# A minibinder for an LprI-like protein

Our target is a protein from Pseudomonadota containing a lysozyme inhibitor LprI-like N-terminal domain. The site we are looking at is almost entirely helical, with hydrophobic side chains scattered among polar and charged ones.

Target sequence: MCRMKTLKRFSAALAIAAASHAASAHETGLSKQHAACMDKSGGVTMGMIECITAENHRQDALLNKAYKALMAELPPPRKTQLQEAQRAWIKYRDANCAFYDDPDGGTLARVNANSCMMAATADRARELESFRQ

Starting minibinder, 78 residues: MLKRFVKAAGDIELMSVYANVPKRGARGADDPEFMREFRALAREYLRLRADPGSTKEERKAALAAARDFVREYMIRNL

The two are predicted to dock like this:
């Protein structure tokens, strides 16, 4: 476990971190407009929240479109299952993302909680879309 | 209407609640009763924010009331 192994492990760790950032951006289902908006915000909290709000509205619209399409296609007992799942999901998302809002975490905690809501909504929109034929 | 009201307030916490309000023209966001009640809850929060006598807990409770109202409205209108 000498210095040569440590150096190689540093290189591997850096590559993993870089891949994580790239994968997060591409696999989240978030728009290119959101990425550009966040870049232009320059890390200013209100600007970031405005970007996230706009993207959450876009993702909520996609979620609603998929949900309505499914509800039109499904047999009645499956409609009931999906509606119950969606109600539970809304409650879970809100509670889970509220935990991100650390009261001692300053304005970054506000950004993290809003980002949690946006990401969860984008993920659910893609999941519902995956159920469609 | 709600977007301009919320943006004029310039408040990060209220903007965070507004992020979860459906976009105008979707899922009953144009419902006059929803609009009226959300504005009332937002105004109460803003009143407390401006009141030097208010506590952190009172302001948090007012935000929570607005957040809970939006969540319950969305659940009821699935």
């Amino acid at each position: 476990m000498c210095r040569m192994k440590t150096l190689k492990r540093f290189s591997a760790a850096l590559a993993i971190a870089a891949a994580s950032h790239a994968a997060s951006a591409h696999e989240t289902g978030l728009s290119k407009q959101h990425a550009a908006c966040m870049d232009k915000s320059g890390g200013v909290t209100m600007g970031m929240i405005e970007c996230i709000t706009a993207e959450n509205h876009r993702q909520d619209a996609l979620l609603n479109k998929a949900y309505k399409a499914l509800m039109a296609e499904l047999p009645p007992p499956r409609k009931t299952q999906l509606q119950e799942a969606q109600r539970a999901w809304i409650k879970y998302r809100d509670a889970n993302c509220a935990f991100y809002d650390d009261p001692d975490g300053g304005t970054l905690a506000r950004v993290n909680a809003n980002s949690c809501m946006m990401a969860a909504t984008a993920d659910r929109a893609r999941e519902l879309e995956s159920f469609r034929q | 209407m709600l977007k301009r009201f919320v943006k004029a307030a310039g408040d990060i916490e209220l903007m965070s609640v507004y992020a979860n309000v459906p976009k105008r023209g979707a899922r009953g966001a144009d419902d006059p009763e929803f609009m009226r009640e959300f504005r009332a809850l937002a105004r109460e929060y803003l009143r407390l924010r401006a009141d030097p006598g208010s506590t952190k807990e009172e302001r948090k409770a007012a935000l929570a009331a607005a957040r809970d109202f939006v969540r319950e409205y969305m659940i009821r209108n699935l």

Every structure and binding effect here is computed rather than measured. The binder meets the target mainly through helix 2, the loop after it, and helix 4. Each variant is made from the best design so far, which we call the parent.

## Arg27Thr and Met74Arg

With Arg27Thr and Met74Arg, predicted binding appears greatly enhanced. In the loop, threonine gives up arginine's salt bridge to target Asp60 and its hydrogen bond to Asn64. On helix 4, where methionine only grazed the target, Arg74 takes over the bridge. Asp60 may be better reached from a helix, though we cannot divide the credit. We keep both mutations.

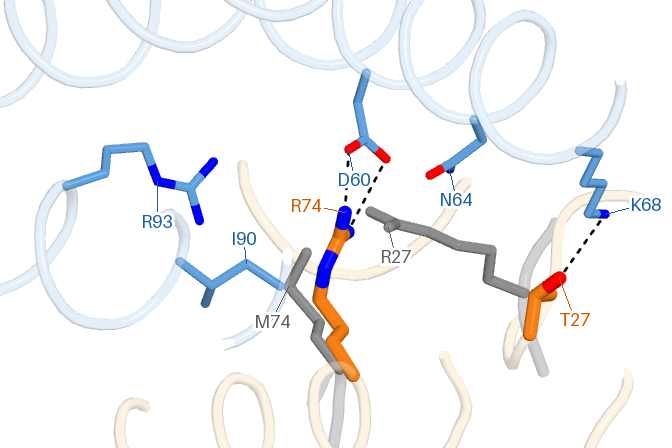
Arg27Thr and Met74Arg, with old side chains gray, new ones orange, and target residues, including Asp60 and Asn64, blue. In every panel, a dashed line is a polar contact in that particular model; the text follows the consensus of the predictions, so the two can differ.

## Ile12Val and Tyr18Gln

If the binder takes on Ile12Val and Tyr18Gln, its engagement is expected to be impaired. Both shrink side chains on helix 2. Valine trades target Arg110 for Ile49 while keeping Met46, and glutamine loses tyrosine's packing against Thr53 and His57. Either could be responsible, and the parent stays.

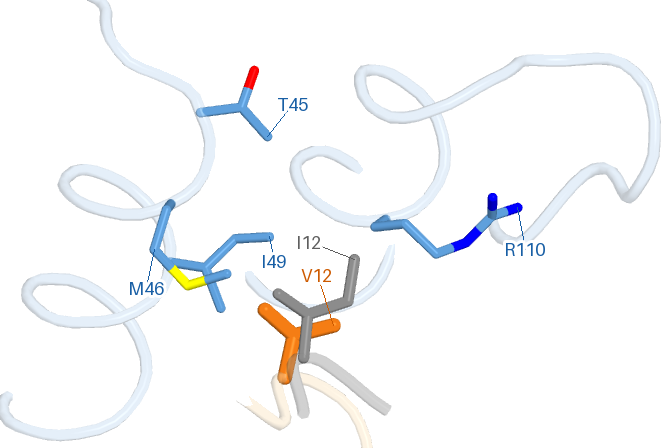
Ile12Val beside target Thr45, Met46, Ile49 and Arg110.

## Glu13Gln

Set against the parent, Glu13Gln is predicted to bind worse. This helix 2 glutamate lies near target Asp101, so you might expect removing its charge to relieve repulsion. Glutamine makes only glancing contact with Asp101 and Arg110, and the contacts do not explain the decline. We retain glutamate.

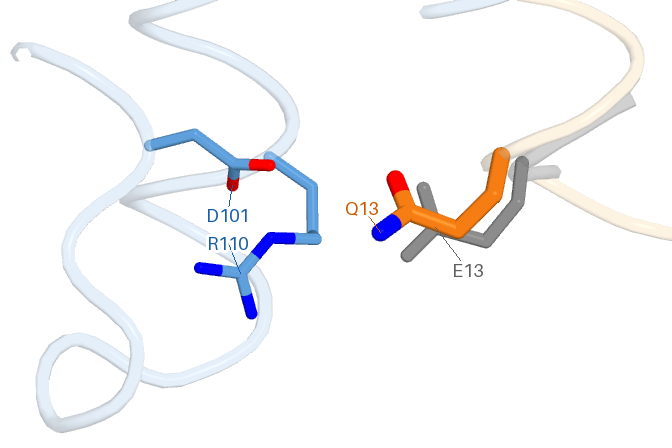
Glu13Gln near target Asp101 and Arg110.

## Tyr18Gln

Tyr18Gln alone behaves as a compromised binder in the prediction. Tyrosine rests against target Thr53 and His57, with a backbone hydrogen bond to the histidine, which glutamine hardly reaches. The broad ring probably covers surface that an amide cannot, so it stays. This also leaves the effect of Ile12Val unresolved.

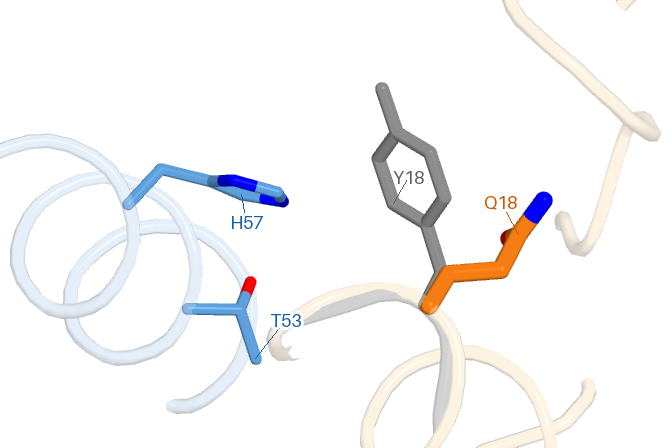
Tyr18Gln with target Thr53 and His57.

## Arg71Leu and Ile75Gln

In the modelled complex, the variant with Arg71Leu and Ile75Gln binds far less favorably than the parent. On the parent's helix 4, Arg71 forms a salt bridge with target Asp94, while Ile75 nestles against target Arg87, Ile90 and Lys91. The variant cannot be placed reliably, perhaps because it loses both a charge pair and a hydrophobic fit. We keep neither mutation.

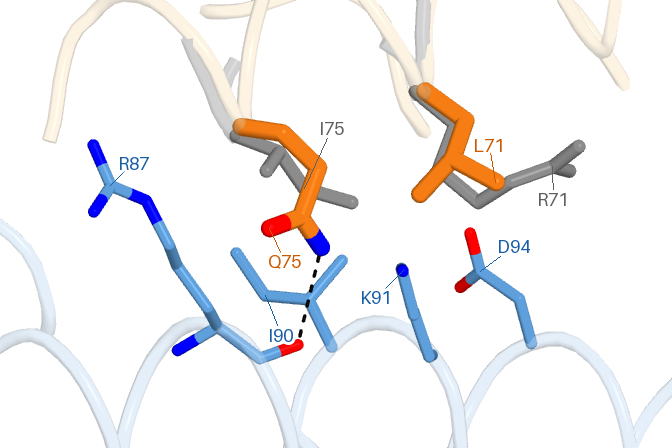
Arg71Leu and Ile75Gln with target Arg87, Ile90, Lys91 and Asp94.

## Ala19Gln

In the presence of Ala19Gln, computed binding appears enhanced. On helix 2, alanine touches target Thr53 and makes backbone hydrogen bonds to Asn56 and His57. Glutamine preserves these, lies along Asn56 and hydrogen-bonds to the backbone of Asn114. Next door, binder Asn20 switches its hydrogen bond from target Asn56 to Arg93 and meets Met117. A slender side chain with a polar tip seems to suit this space, and Gln19 joins the parent.

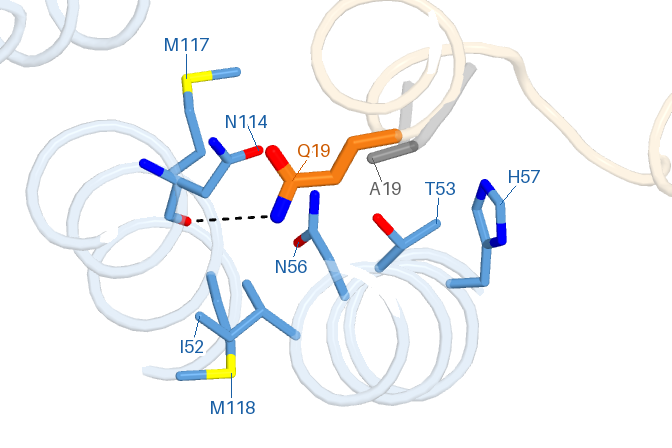
Ala19Gln among target Thr53, Asn56, His57 and Asn114.

## Ala26Lys and Arg71Phe

Give the binder Ala26Lys and Arg71Phe, and engagement is expected to suffer greatly. The parent's loop residue Ala26 makes a backbone hydrogen bond to target Lys68, and its Arg71 pairs with target Asp94. The variant has no dependable pose, but lysine could repel Lys68, and phenylalanine cannot form a salt bridge. We drop both.

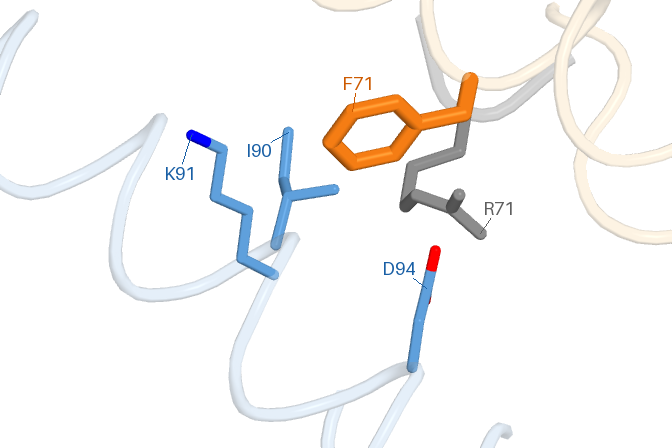
Arg71Phe beside target Ile90, Lys91 and Asp94.

## Met15Leu and Asn20Gln

Compared with the parent, Met15Leu with Asn20Gln is judged worse in predicted binding. On helix 2, leucine keeps methionine's contacts with target Ile49 and Thr53 and adds Glu50. Glutamine still touches target Met117 but loses the hydrogen bond to Arg93. Its extra length may misplace the amide, although leucine could also contribute. The parent stands.

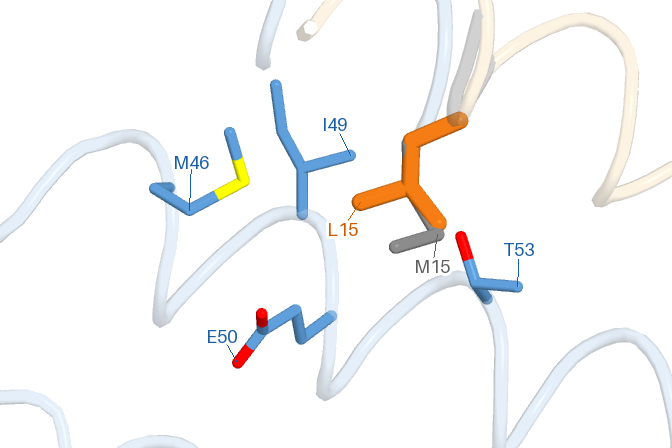
Met15Leu with target Met46, Ile49, Glu50 and Thr53.

## Gln19Tyr

Gln19Tyr behaves as a severely compromised binder in the calculation. Tyrosine retains target Thr53 and His57 but loses glutamine's links to Asn56 and Asn114. The binder shifts, and its Ile12 and Met15 lose some packing. The rigid ring is probably too bulky for a space that accepts alanine or glutamine, so Gln19 stays.

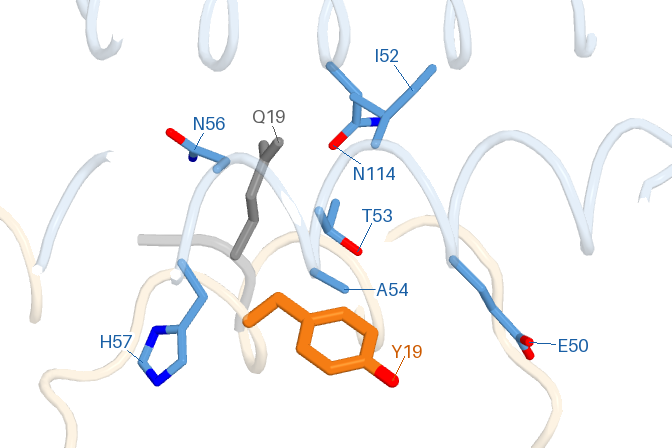
Gln19Tyr among target Thr53, Asn56, His57 and Asn114.

## Thr27Trp and Arg74His

In the modelled complex, the variant with Thr27Trp and Arg74His binds about as favorably as the parent. Histidine surrenders the salt bridge to target Asp60 and leans on Ile90, without arginine's like-charge encounter with Arg93. In the loop, where threonine only brushed target Lys68, tryptophan hydrogen-bonds to Asp60 and touches Asn64. Gains and losses may cancel, and we stay with the parent.

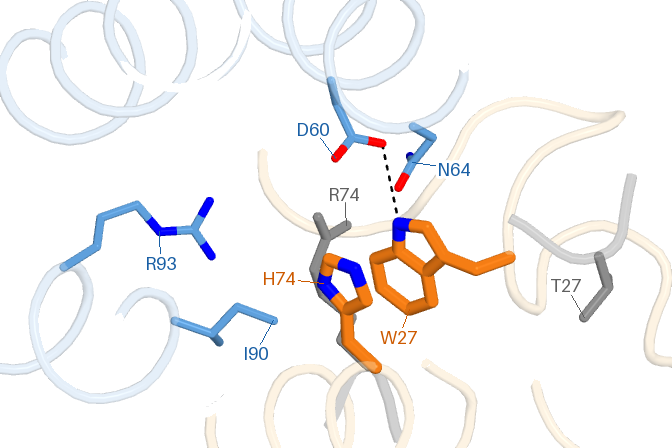
Thr27Trp and Arg74His with target Asp60, Asn64, Ile90 and Arg93.

## Asp11Asn and Ile75Leu

With Asp11Asn and Ile75Leu, predicted binding appears sharply diminished. Loop position 11 only skims target Met46 either way, and leucine keeps isoleucine's packing partners, Arg87, Ile90 and Lys91. Elsewhere, binder Asn20 loses its contacts while binder Lys7 gains a salt bridge to target Glu50. None of this clearly explains so large a drop. Neither mutation is kept.

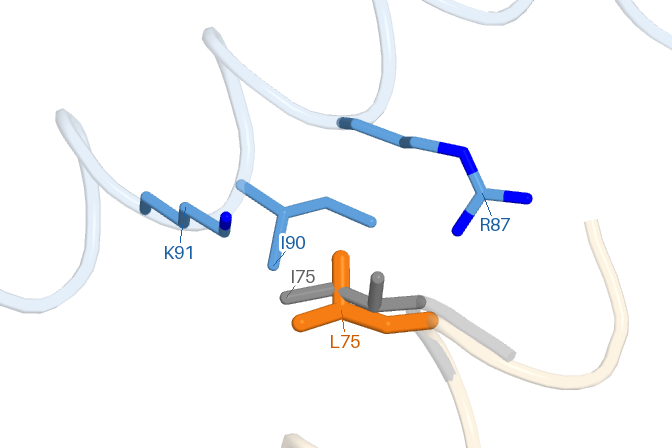
Ile75Leu against target Arg87, Ile90 and Lys91.

## Lys7Arg and Arg71Met

If the binder takes on Lys7Arg and Arg71Met, its engagement is predicted to be badly impaired, and no reliable pose emerges. Lys7, on helix 1, scarcely meets target Glu50, and arginine conserves its charge. Methionine at 71 cannot pair with target Asp94, making it the likelier cause, though it is not isolated. We discard both.

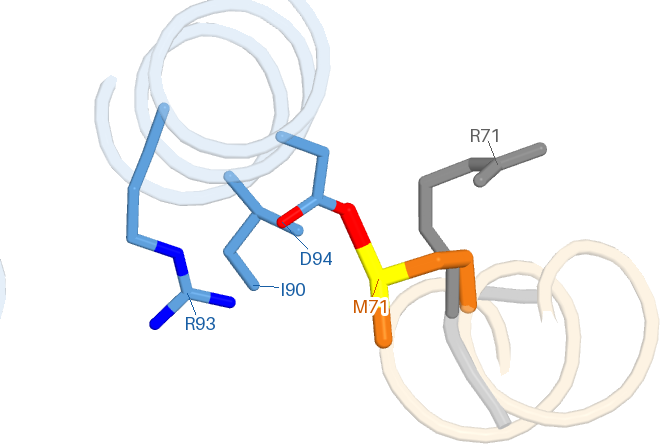
Arg71Met near target Ile90, Arg93 and Asp94.

## Ala26Leu

Weighed against the parent, Ala26Leu is judged about equivalent in computed binding. Alanine's backbone hydrogen bond to target Lys68 gives way to faint contacts with Ala61 and Asn64. The larger side chain seems to find little to bury itself against from this loop, and alanine remains.

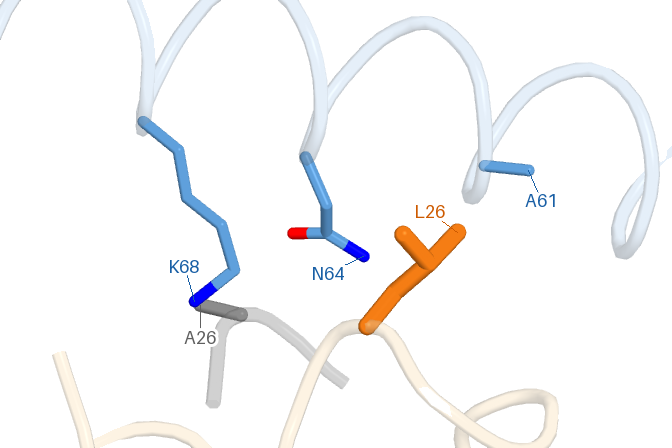
Ala26Leu near target Ala61, Asn64 and Lys68.

## Ile75Met

Ile75Met behaves as a weaker binder in the prediction. Methionine still lies against target Arg87, Ile90 and Lys91, even adding a backbone hydrogen bond to Arg87, but binder Leu78 loses touch with target Ile90. Branched isoleucine may fit this patch more snugly than a flexible chain, so we retain it.

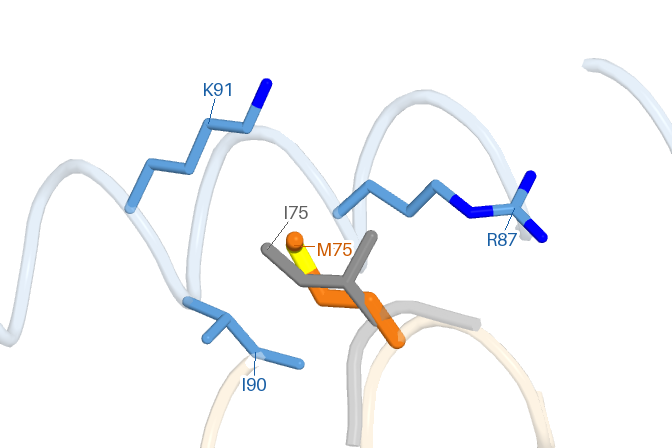
Ile75Met against target Arg87, Ile90 and Lys91.

## Gln19Tyr and Ile75Arg

Modelled with the target, the variant with Gln19Tyr and Ile75Arg binds far less favorably than the parent, and its placement is uncertain. Tyrosine alone already loses the bond to target Asn114. Arginine may add repulsion where isoleucine sat between target Arg87 and Lys91. The parent is unchanged.

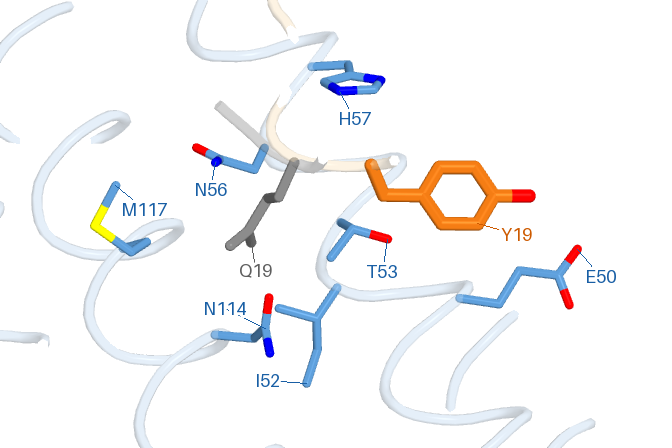
Gln19Tyr with target Thr53, Asn56, Asn114 and Met117.

## Gly10Ile

In the presence of Gly10Ile, computed binding appears greatly diminished. Either residue only grazes target Met46, yet binder Ile12 loses target Thr45, and binder Met15 and Tyr18 lose target Thr53. Glycine may allow a loop conformation that seats helix 2 and that isoleucine cannot easily adopt. Glycine stays.

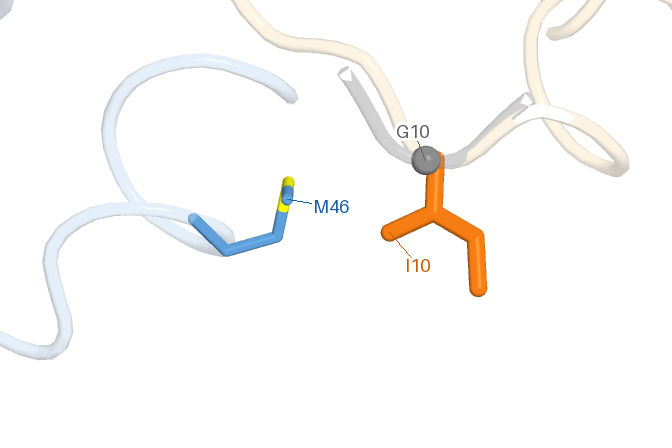
Gly10Ile beside target Met46.

## Ile12Pro and Ser16Asp

Give the binder Ile12Pro and Ser16Asp, and engagement is expected to fall steeply, with no trustworthy pose. In the parent, isoleucine contacts target Thr45, Ile49 and Arg110, and serine hydrogen-bonds to Asn114. Proline may spoil the packing or shape of helix 2, while aspartate may bury an unpaired charge. We take neither forward.

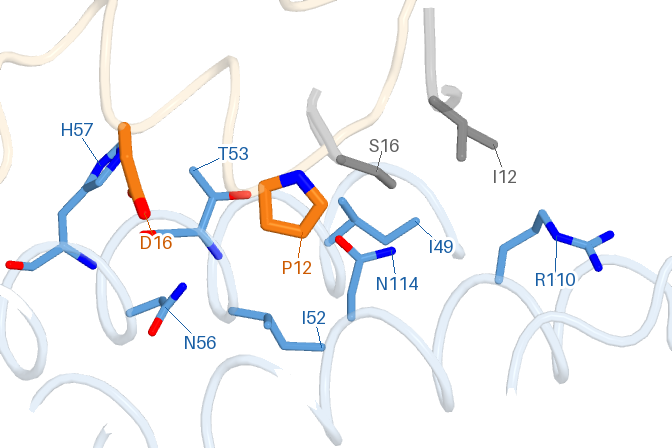
Ile12Pro and Ser16Asp laid onto the parent's pose, with target Ile49, Arg110 and Asn114.

## Lys23Ser and Met35Ala

Set against the parent, Lys23Ser with Met35Ala is predicted to bind better. In the loop, lysine simply rests on target His57. Serine keeps that contact and hydrogen-bonds to Asp60 and the backbone of Ala61, perhaps because its small size lets the loop approach. Position 35, on helix 3, has no consistent target contact before or after, but an indirect contribution remains possible. We keep both.

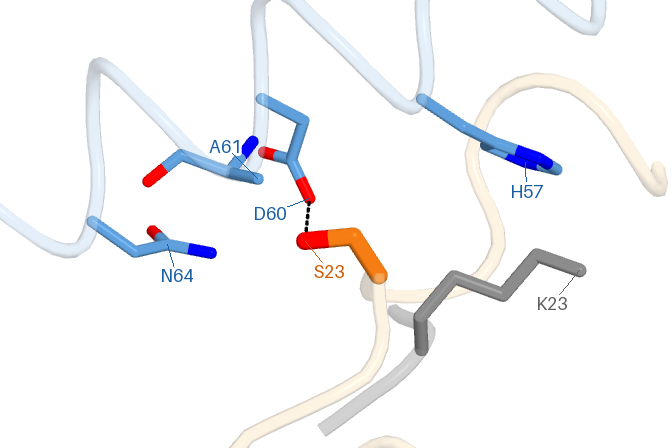
Lys23Ser with target His57, Asp60, Ala61 and Asn64.

## The resulting design

The best design overall carries Ala19Gln, Lys23Ser, Arg27Thr, Met35Ala and Met74Arg. Its predicted binding is far better than the starting design's, and its interface is modelled with confidence.

Final sequence: MLKRFVKAAGDIELMSVYQNVPSRGATGADDPEFAREFRALAREYLRLRADPGSTKEERKAALAAARDFVREYRIRNL

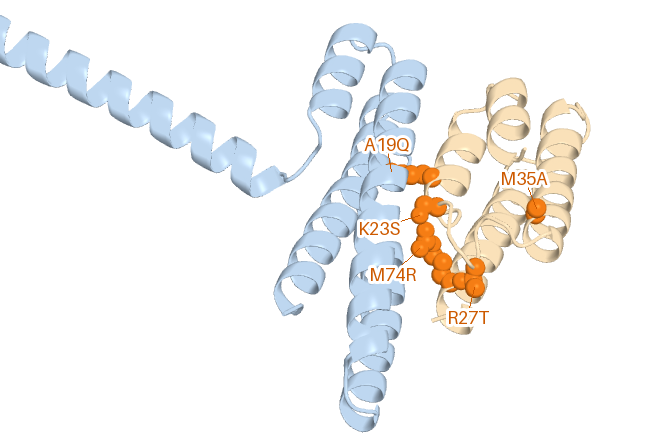
The whole final complex, with the target pale blue, the binder pale orange, and side chains that differ from the start as orange spheres.

## What this target wants

Along binder helix 2, the predictions favor hydrophobic Ile12 and Met15 over the target's Met46, Ile49 and Thr53, and aromatic Tyr18 against its His57. Beside them, they favor neutral hydrogen-bonding side chains: Ser16 and Gln19 for target Asn114, and Asn20 for target Arg93. They also prefer glycine at binder position 10 and, for unclear reasons, glutamate at 13.

Target Asp60 is best served here by small, polar Ser23 in the binder's loop and positive Arg74 on helix 4, though each arrives with a companion mutation. That helix also supplies Ile75 for the patch around target Ile90, with binder Leu78 alongside, and Arg71 facing target Asp94. The final model shows Arg71 packing without its earlier salt bridge, but every variant replacing it, always with a second mutation, fares far worse.

Finally, the predictions argue against tyrosine at binder position 19, losing the ring at 18, a bulky residue at 10, and removing the charge at 71. At 75, they caution that even another hydrophobic side chain may not stand in for isoleucine.